# Nanobody mutations against a RelE/StbE family toxin

The target was a type II toxin-antitoxin system mRNA interferase toxin of the RelE/StbE family, from a Candidatus Levybacteria bacterium.

Target sequence: MNQRRKDEFEIVLPSSGKGKRELELLHRRRKRQVEKALSKLRNNPTDYTVKGIEKINEHNLGEYTIRVSKGDRIYYDVDRKNKRVLLLRAGKHDLYRLL

Starting nanobody, numbered sequentially like the target: QVQLQESGGGLVQAGGSLKLSCTASGLTSSIGAMGWFRQIARKKREFVASIRLFSGKTNYLDSVKGRFIISRDDAKNTLYLQMNSLKPEDTAVYYCAALGDSGYTTDPDEYDYWGQGTQVTVSS

Predicted complex (target, then binder):
Amino acid sequence: MNQRRKDEFEIVLPSSGKGKRELELLHRRRKRQVEKALSKLRNNPTDYTVKGIEKINEHNLGEYTIRVSKGDRIYYDVDRKNKRVLLLRAGKHDLYRLL
Amino acid sequence: QVQLQESGGGLVQAGGSLKLSCTASGLTSSIGAMGWFRQIARKKREFVASIRLFSGKTNYLDSVKGRFIISRDDAKNTLYLQMNSLKPEDTAVYYCAALGDSGYTTDPDEYDYWGQGTQVTVSS
Repeated sequence: MNQRRKDEFEIVLPSSGKGKRELELLHRRRKRQVEKALSKLRNNPTDYTVKGIEKINEHNLGEYTIRVSKGDRIYYDVDRKNKRVLLLRAGKHDLYRLL
Repeated sequence: QVQLQESGGGLVQAGGSLKLSCTASGLTSSIGAMGWFRQIARKKREFVASIRLFSGKTNYLDSVKGRFIISRDDAKNTLYLQMNSLKPEDTAVYYCAALGDSGYTTDPDEYDYWGQGTQVTVSS
């Protein structure tokens, strides 16, 4: 049994204009839900048993996504070696259709 | 400081192949993606291919899909572009680039680090 909480992951924000703007807008619109989602990511960003976390196989927005609210998601990669969650994009769950 | 150096360019006949290399020094864990861009004369740099370093996911310009393969050797800090079935319209200066955060983009203006470029010329 592994009851010990995984070591906390560092959240890394994008410096690119698009992903940064998307995250800022989502945070203003959904402040509490975004902060709750980020807390889940700091604890266990790859745990599929956590409601709202899904692995992405169909597009290049990220390795994983986490639900922020109905219709809103954050997309991210996980750097397990350095314990970092690399936030990439944010917005509607069908954002990939705008690429 | 991140420094990138391309090699492997040259003259090749249409239908031929070349493999470009980009040797990187000074890479840090803040580098989230690397890619290749190309430039013809005074036109803007055009996205060709990228690889996200932590997930390994790749992306390609539509016109090169199936012909070009981006890959990386982490032990050698080297990025590659295998270019097959080359066409005269692939003639360009090819640049290696690196993105200094977790962002994802095909916009050359958003990439932080650049090599000097290597010429690829495809003759008919």

All structures here were modeled, and every effect on binding is a prediction rather than a measurement.

## The three CDR loops

According to the prediction, the S55N mutant bound the target worse than the starting design, which was at this point the best design so far. The mutation replaced a small hydroxyl side chain in the binder's CDR2 with a larger amide. Neither design could be placed on the target with confidence, so no particular contact could account for the decline.

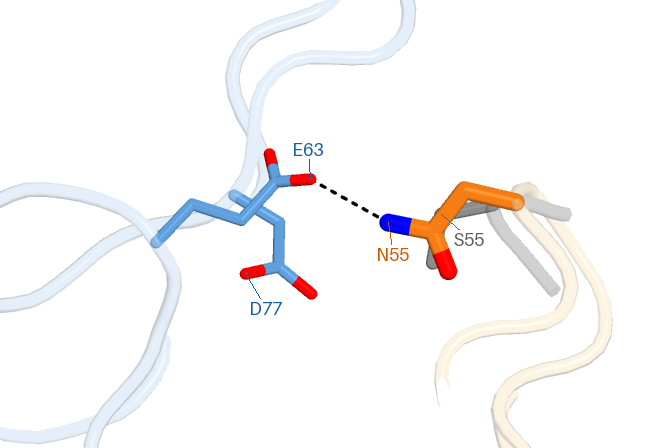
S55N near target Glu63 and Asp77, with the old binder laid onto the new pose, the old side chain in gray, the new one in orange and target residues in blue. Each close-up shows one of several predicted models, with close polar atoms joined by dashes; the description keeps to bonds found in a majority of the models.

The complex between the target and the E110H mutant was predicted to be less tight than that of the best design so far. Histidine removed a negative charge from CDR3 and added a ring. The binding position remained uncertain, leaving it unclear whether charge or shape mattered.

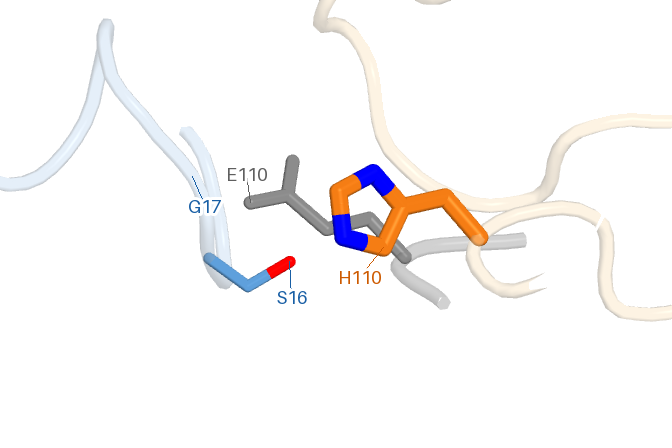
E110H with target Ser16 and Gly17.

For predicted binding, R52I was harmful. In CDR2, a long, positively charged side chain able to donate hydrogen bonds gave way to a branched hydrocarbon. Losing that polar chemistry was a possible cause, although neither model was reliable enough to identify a partner.

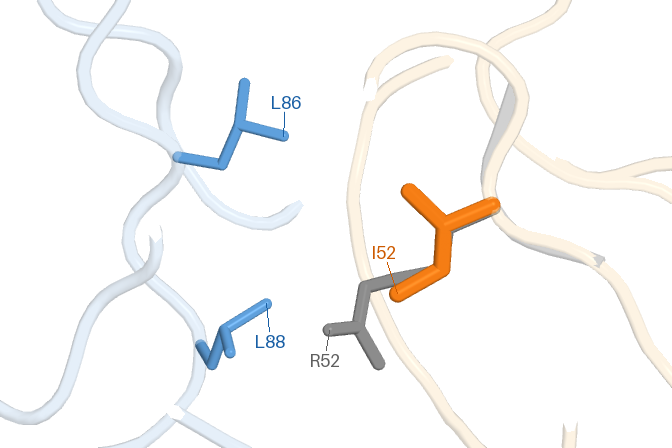
R52I near target Leu86 and Leu88, with the old binder laid onto the new pose.

The R52H+G103Q mutant was predicted to bind worse than the best design so far. It shortened the CDR2 arginine to a mostly neutral histidine and replaced a flexible CDR3 glycine with glutamine. With simultaneous changes and no dependable pose, the loss could not be assigned to either mutation.

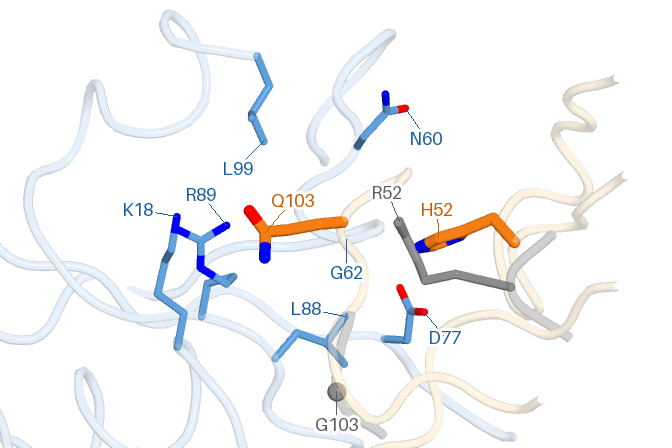
R52H+G103Q with target residues including Asn60, Asp77, Leu88 and Arg89.

The modeled complex with the S29Y mutant was about as tight as that of the best design so far. A large aromatic ring in CDR1 offered more surface for packing than serine did, but the nanobody still found no well-defined position. The mutation was not kept.

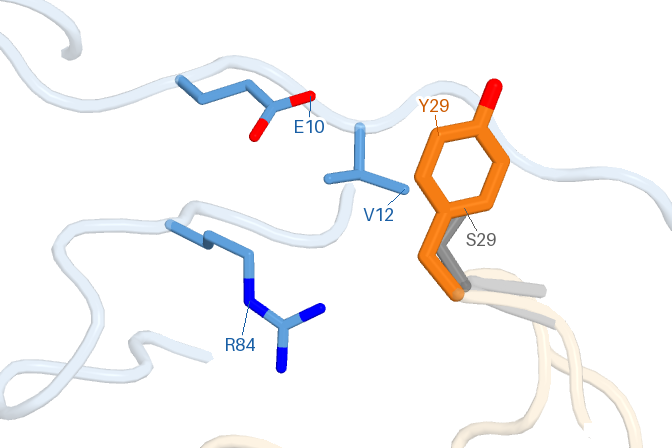
S29Y near target Glu10, Val12 and Arg84, with the old binder laid onto the new pose.

For computed binding, S55T made little difference. Unlike the starting design, this mutant had an interpretable pose, in which binder Thr55 rested against target Glu63 and Asp77. Threonine preserves serine's small size and hydroxyl better than asparagine does, which may explain why it was tolerated. Ser55 was nevertheless retained.

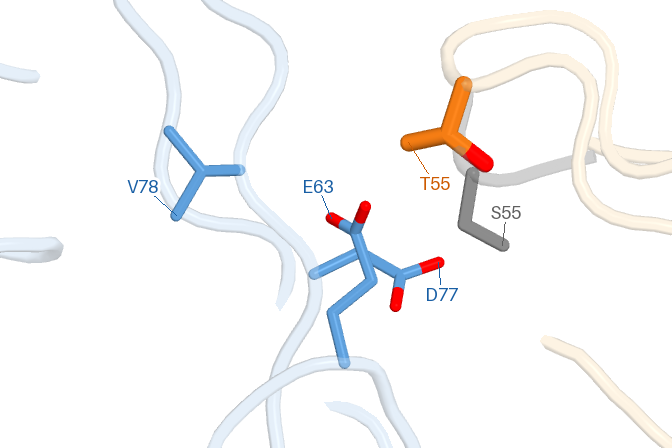
S55T with target Glu63, Asp77 and Val78.

According to the prediction, the S29E mutant bound worse than the best design so far. CDR1 had accommodated the bulkier tyrosine at this position, so the added negative charge seemed a likelier cause than size. No trustworthy contacts were available to check that inference.

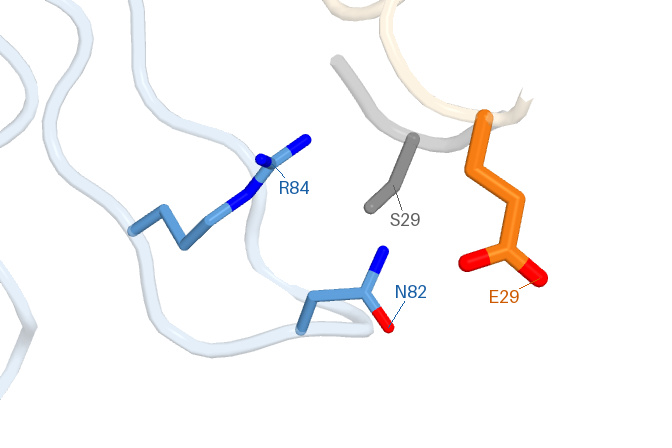
S29E with target Asn82 and Arg84.

The complex with the R52M mutant was expected to be less tight than that of the best design so far. Methionine kept much of arginine's length and flexibility but lacked its charged tip. The pose was again unresolved, yet the result suggested that a long side chain alone was insufficient at this CDR2 position.

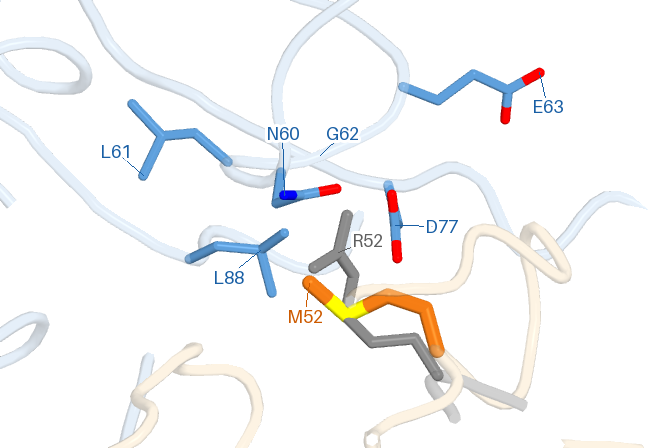
R52M with target residues including Asn60, Glu63, Asp77 and Leu88.

For predicted binding, R52G+K57E was detrimental. Together the mutations removed the Arg52 side chain and reversed the charge at position 57, making CDR2 considerably more acidic. No reliable pose emerged and their effects could not be separated, but the outcome agreed with the other replacements of Arg52.

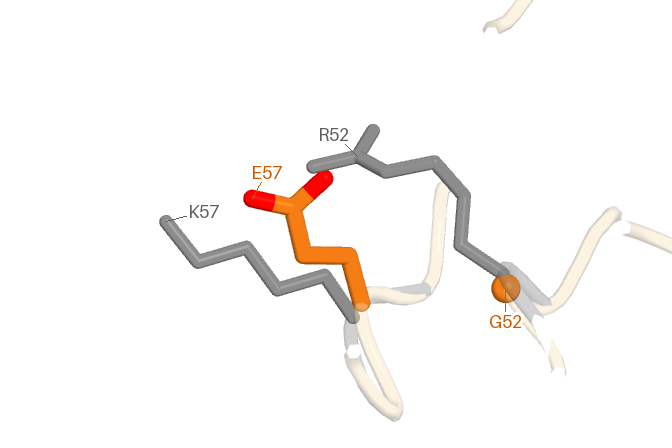
R52G+K57E, with the old binder laid onto the new pose and no target residue close enough to be drawn.

## CDR3 positions 101 and 102

The S102E mutant was predicted to bind worse than the best design so far, still the starting nanobody. It put a second carboxylate directly beside Asp101 in the binder's CDR3. Adjacent negative charges can be costly to bury, though the uncertain placement left this explanation speculative.

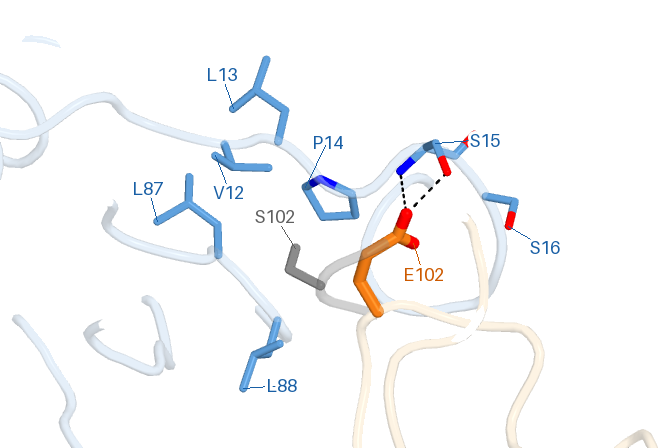
S102E with target Val12 through Ser16, Leu87 and Leu88.

The complex with the D101N mutant was predicted to be tighter than that of the best design so far, and the mutation was carried forward. The nanobody now took up a definable position, with Asn101 lightly brushing the target loop at Ser15, Ser16 and Gly17. Asparagine has nearly the shape of aspartate, but it is neutral and can donate hydrogen bonds as well as accept them. That chemistry plausibly suited an uncharged stretch with accessible backbone, although such light contact did not fully explain the gain.

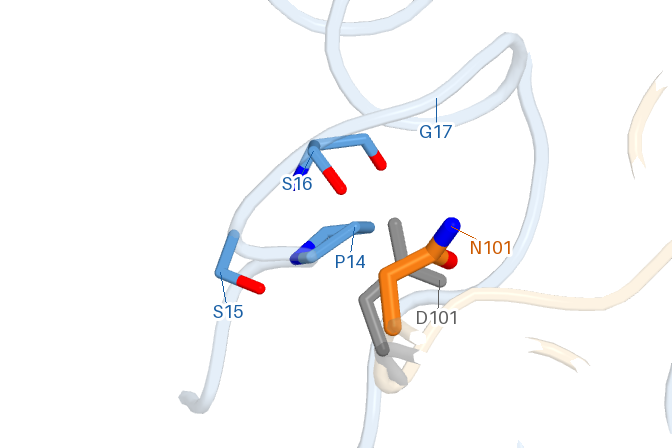
D101N beside target Pro14 through Gly17, with the old binder laid onto the new pose.

For modeled binding, S102L was essentially inconsequential. Binder Ser102 had formed a hydrogen bond to the backbone of target Leu13, whereas leucine lay against target Val12. Elsewhere, binder Phe54 gained contact with target Asp79 and Arg84, and binder Lys57 with target His59. The added packing may simply have offset the lost hydrogen bond, and serine stayed.

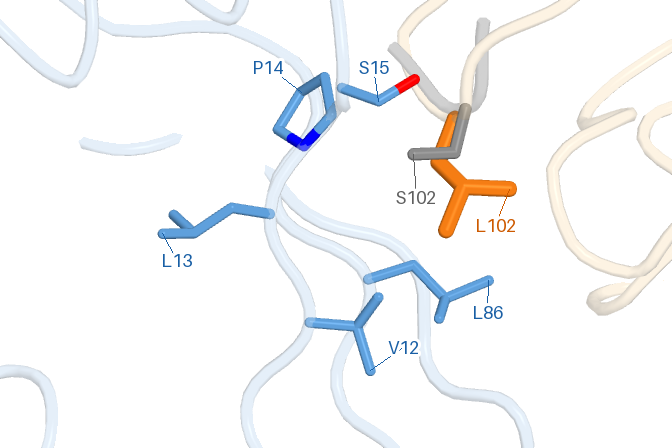
S102L with target Val12 through Ser15 and Leu86.

## Around the target's Leu86 and Asn60

According to the prediction, the F54V+T106V mutant bound better than the best design so far, and both mutations were kept. In CDR2, Val54 maintained the contact that the larger Phe54 had made with Leu86 on a target strand. In CDR3, Thr106 had only grazed target Asn60, while Val106 fitted against both Asn60 and Leu99 of the target. Valine resembles threonine with a methyl in place of the hydroxyl, a reasonable match for a leucine neighbor.

Binder Lys57 also gained packing against target Asp77 and a hydrogen bond to the backbone of target Val78, and the backbone of binder Ser102 bonded to target Ser16. Because neither valine was tested alone, the credit belonged to the pair.

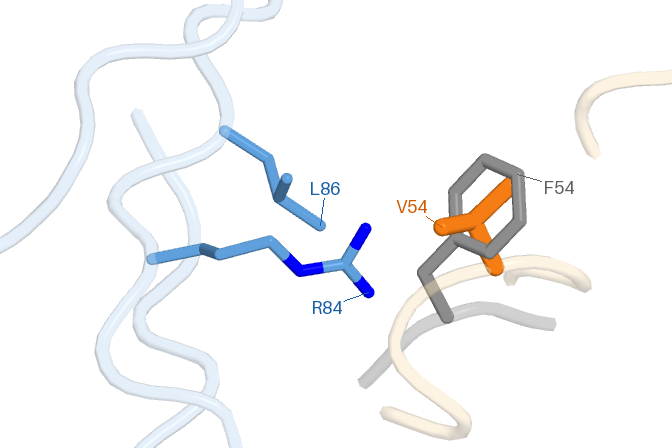
F54V with target Arg84 and Leu86.

The complex with the T105Q mutant was predicted to be far tighter than that of the best design so far, and this mutant took its place. The mutated CDR3 residue itself did little at the interface: Thr105 had skimmed target Asn60 and Arg89, and Gln105 skimmed only Asn60. The whole nanobody shifted, however. Its Arg52 came against target Leu88, its Val54 reached target Asp79, and its Asn101 formed a hydrogen bond to the backbone of target Leu13. Meanwhile, binder Lys57 gave up its salt bridge with target Glu63 and its contacts with Asp77 and Val78.

The benefit therefore appeared to be indirect. Threonine branches close to the backbone and glutamine does not, so the exchange may have let CDR3 settle differently.

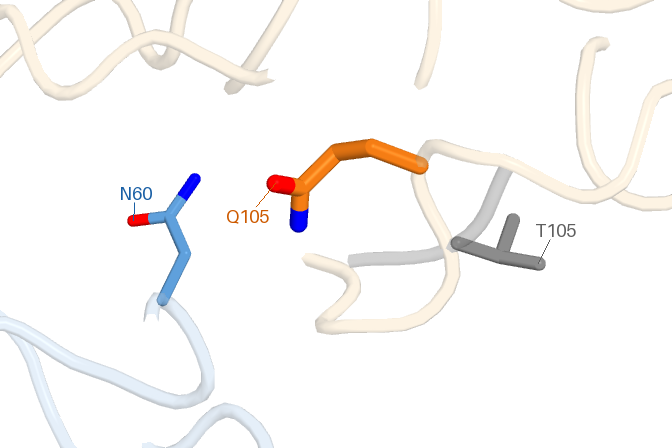
T105Q beside target Asn60, with the old binder laid onto the new pose.

## CDR3 along the target's Ser15 and Ser16

For predicted binding, G100Y+E110T was severely harmful. Binder Gly100 had made only slight contact with target Ser15, whereas Tyr100 pressed against it and bonded to it through the backbone. Binder Glu110 had formed a hydrogen bond to target Ser16, and Thr110 made one through its backbone instead. Binder Asn59 also gained contact with target Asn60, binder Asn101 with target Val12, and binder Ser102 with the backbone of target Leu87.

Against these gains, Asn101 lost its hydrogen bonds to Ser15 and to the Leu87 backbone. Disruption of that network was a plausible cause of the decline, though the share of each mutation was unknown.

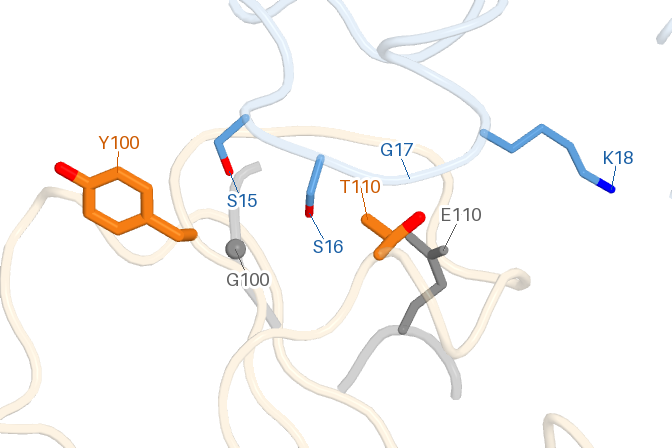
G100Y+E110T with target Ser15, Ser16, Gly17 and Lys18.

According to the prediction, the S102P mutant bound far worse than the best design so far. Binder Ser102 had sat loosely beside target Ser15, Ser16 and Leu88, but with proline the nanobody could no longer be placed reliably. Proline restricts backbone rotation and has no amide hydrogen to donate. Since leucine had been tolerated here in an earlier design, a distorted CDR3 backbone was a likelier explanation than loss of the serine hydroxyl.

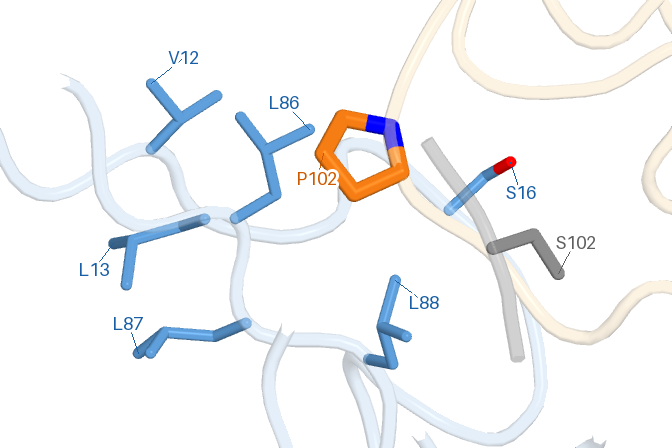
S102P with target Val12, Leu13, Ser16 and Leu86 through Leu88.

The modeled complex with the T28D+S102P mutant was much less tight than that of the best design so far. Position 28 in CDR1 made no lasting contact as either threonine or aspartate. Pro102 lay against target Leu88, and binder Asn101 against target Pro14. However, the backbone of Asn101 lost its hydrogen bonds to target Ser15, and binder Gly103 lost its backbone pairing with Leu88. Proline had been enough to cause a large decline alone, and this model suggested why: it disturbed the residues on both sides.

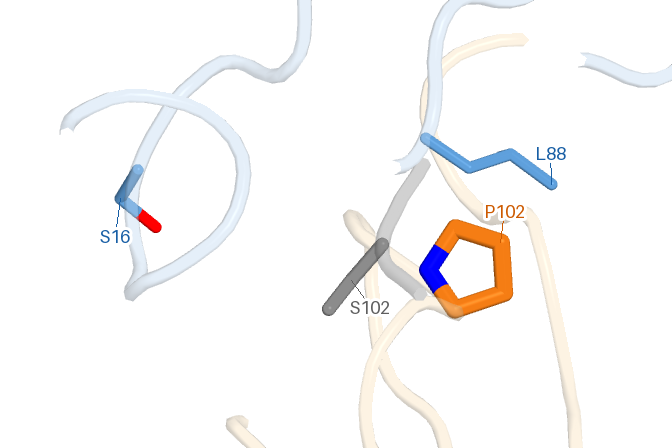
S102P in the T28D+S102P mutant, with target Ser16 and Leu88.

For computed binding, S55A+S102P was strongly detrimental. In CDR2, Ser55 had contacted target Glu63 and Asp77 and formed a hydrogen bond to Asp77, while Ala55, lacking the hydroxyl, retained only the Glu63 contact. Pro102 packed against target Leu86 and Leu88, and binder Asn101 and Glu110 gained contact with target Pro14 and Gly17, respectively. Once more Asn101 lost its hydrogen bonds to Ser15, along with the one to the Leu87 backbone. Extra packing apparently could not replace these bonds, and the proline obscured any separate cost of alanine.

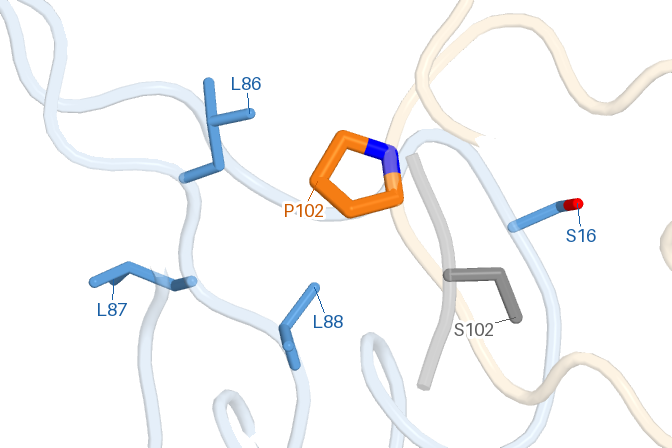
S102P in the S55A+S102P mutant, with target Ser16 and Leu86 through Leu88.

## The assembled interface

The best design overall carried F54V+D101N+T105Q+T106V. It was predicted to bind far better than the starting nanobody, and its interface was modeled with moderate confidence.

Final sequence: QVQLQESGGGLVQAGGSLKLSCTASGLTSSIGAMGWFRQIARKKREFVASIRLVSGKTNYLDSVKGRFIISRDDAKNTLYLQMNSLKPEDTAVYYCAALGNSGYQVDPDEYDYWGQGTQVTVSS

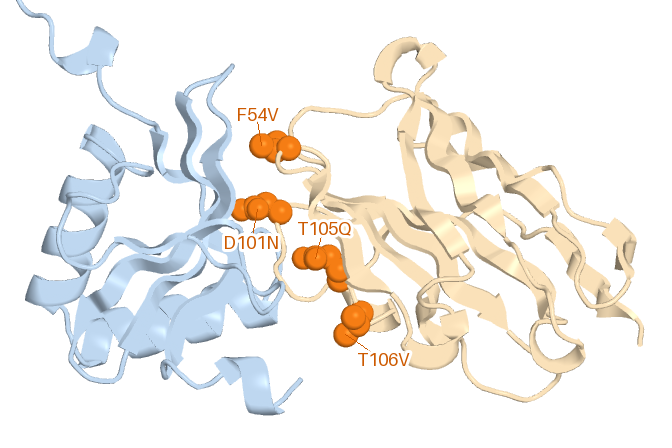
The whole final complex, with the target in pale blue, the binder in pale orange and the side chains that differ from the start as orange spheres.

## What the target wants from a binder

The predictions favored a CDR3 that could hydrogen-bond to the target's backbone. Binder position 101 was best served by a neutral amide: Asn101 bonded to the backbones of target Leu13 and Leu87, and its own backbone engaged Ser15. Binder Gly103 paired with the Leu88 backbone, and Glu110 bonded to target Ser16. Binder Tyr104 lay against target Lys18, Glu22 and Arg89, with hydrogen bonds to Glu22 and Arg89, while binder Asp107 formed a salt bridge with Lys18. The aromatic and acidic side chains at 104 and 107 suited those partners, but no alternatives were tested. Glutamine was favored at 105, apparently for its influence on the pose.

In CDR2, the predictions favored arginine at 52. It formed a salt bridge with target Asp77, hydrogen-bonded to Asn60 and packed against Leu88, a combination that may explain why every mutant lacking it was predicted to bind worse. A small hydroxyl side chain suited position 55, beside target Glu63 and Asp77, and the backbone of binder Thr58 bonded to target Asn60. Valines at 54 and 106 were favored as a pair, with Val54 lying against target Asp79 and Leu86.

The models argued most strongly against proline at 102 and against G100Y+E110T. They also disfavored aspartate at 101 and, in the poorly placed starting design, glutamate at 29 or 102, asparagine at 55 and histidine at 110. Above all, they favored preserving the hydrogen bonds around binder Asn101 over adding packing at their expense.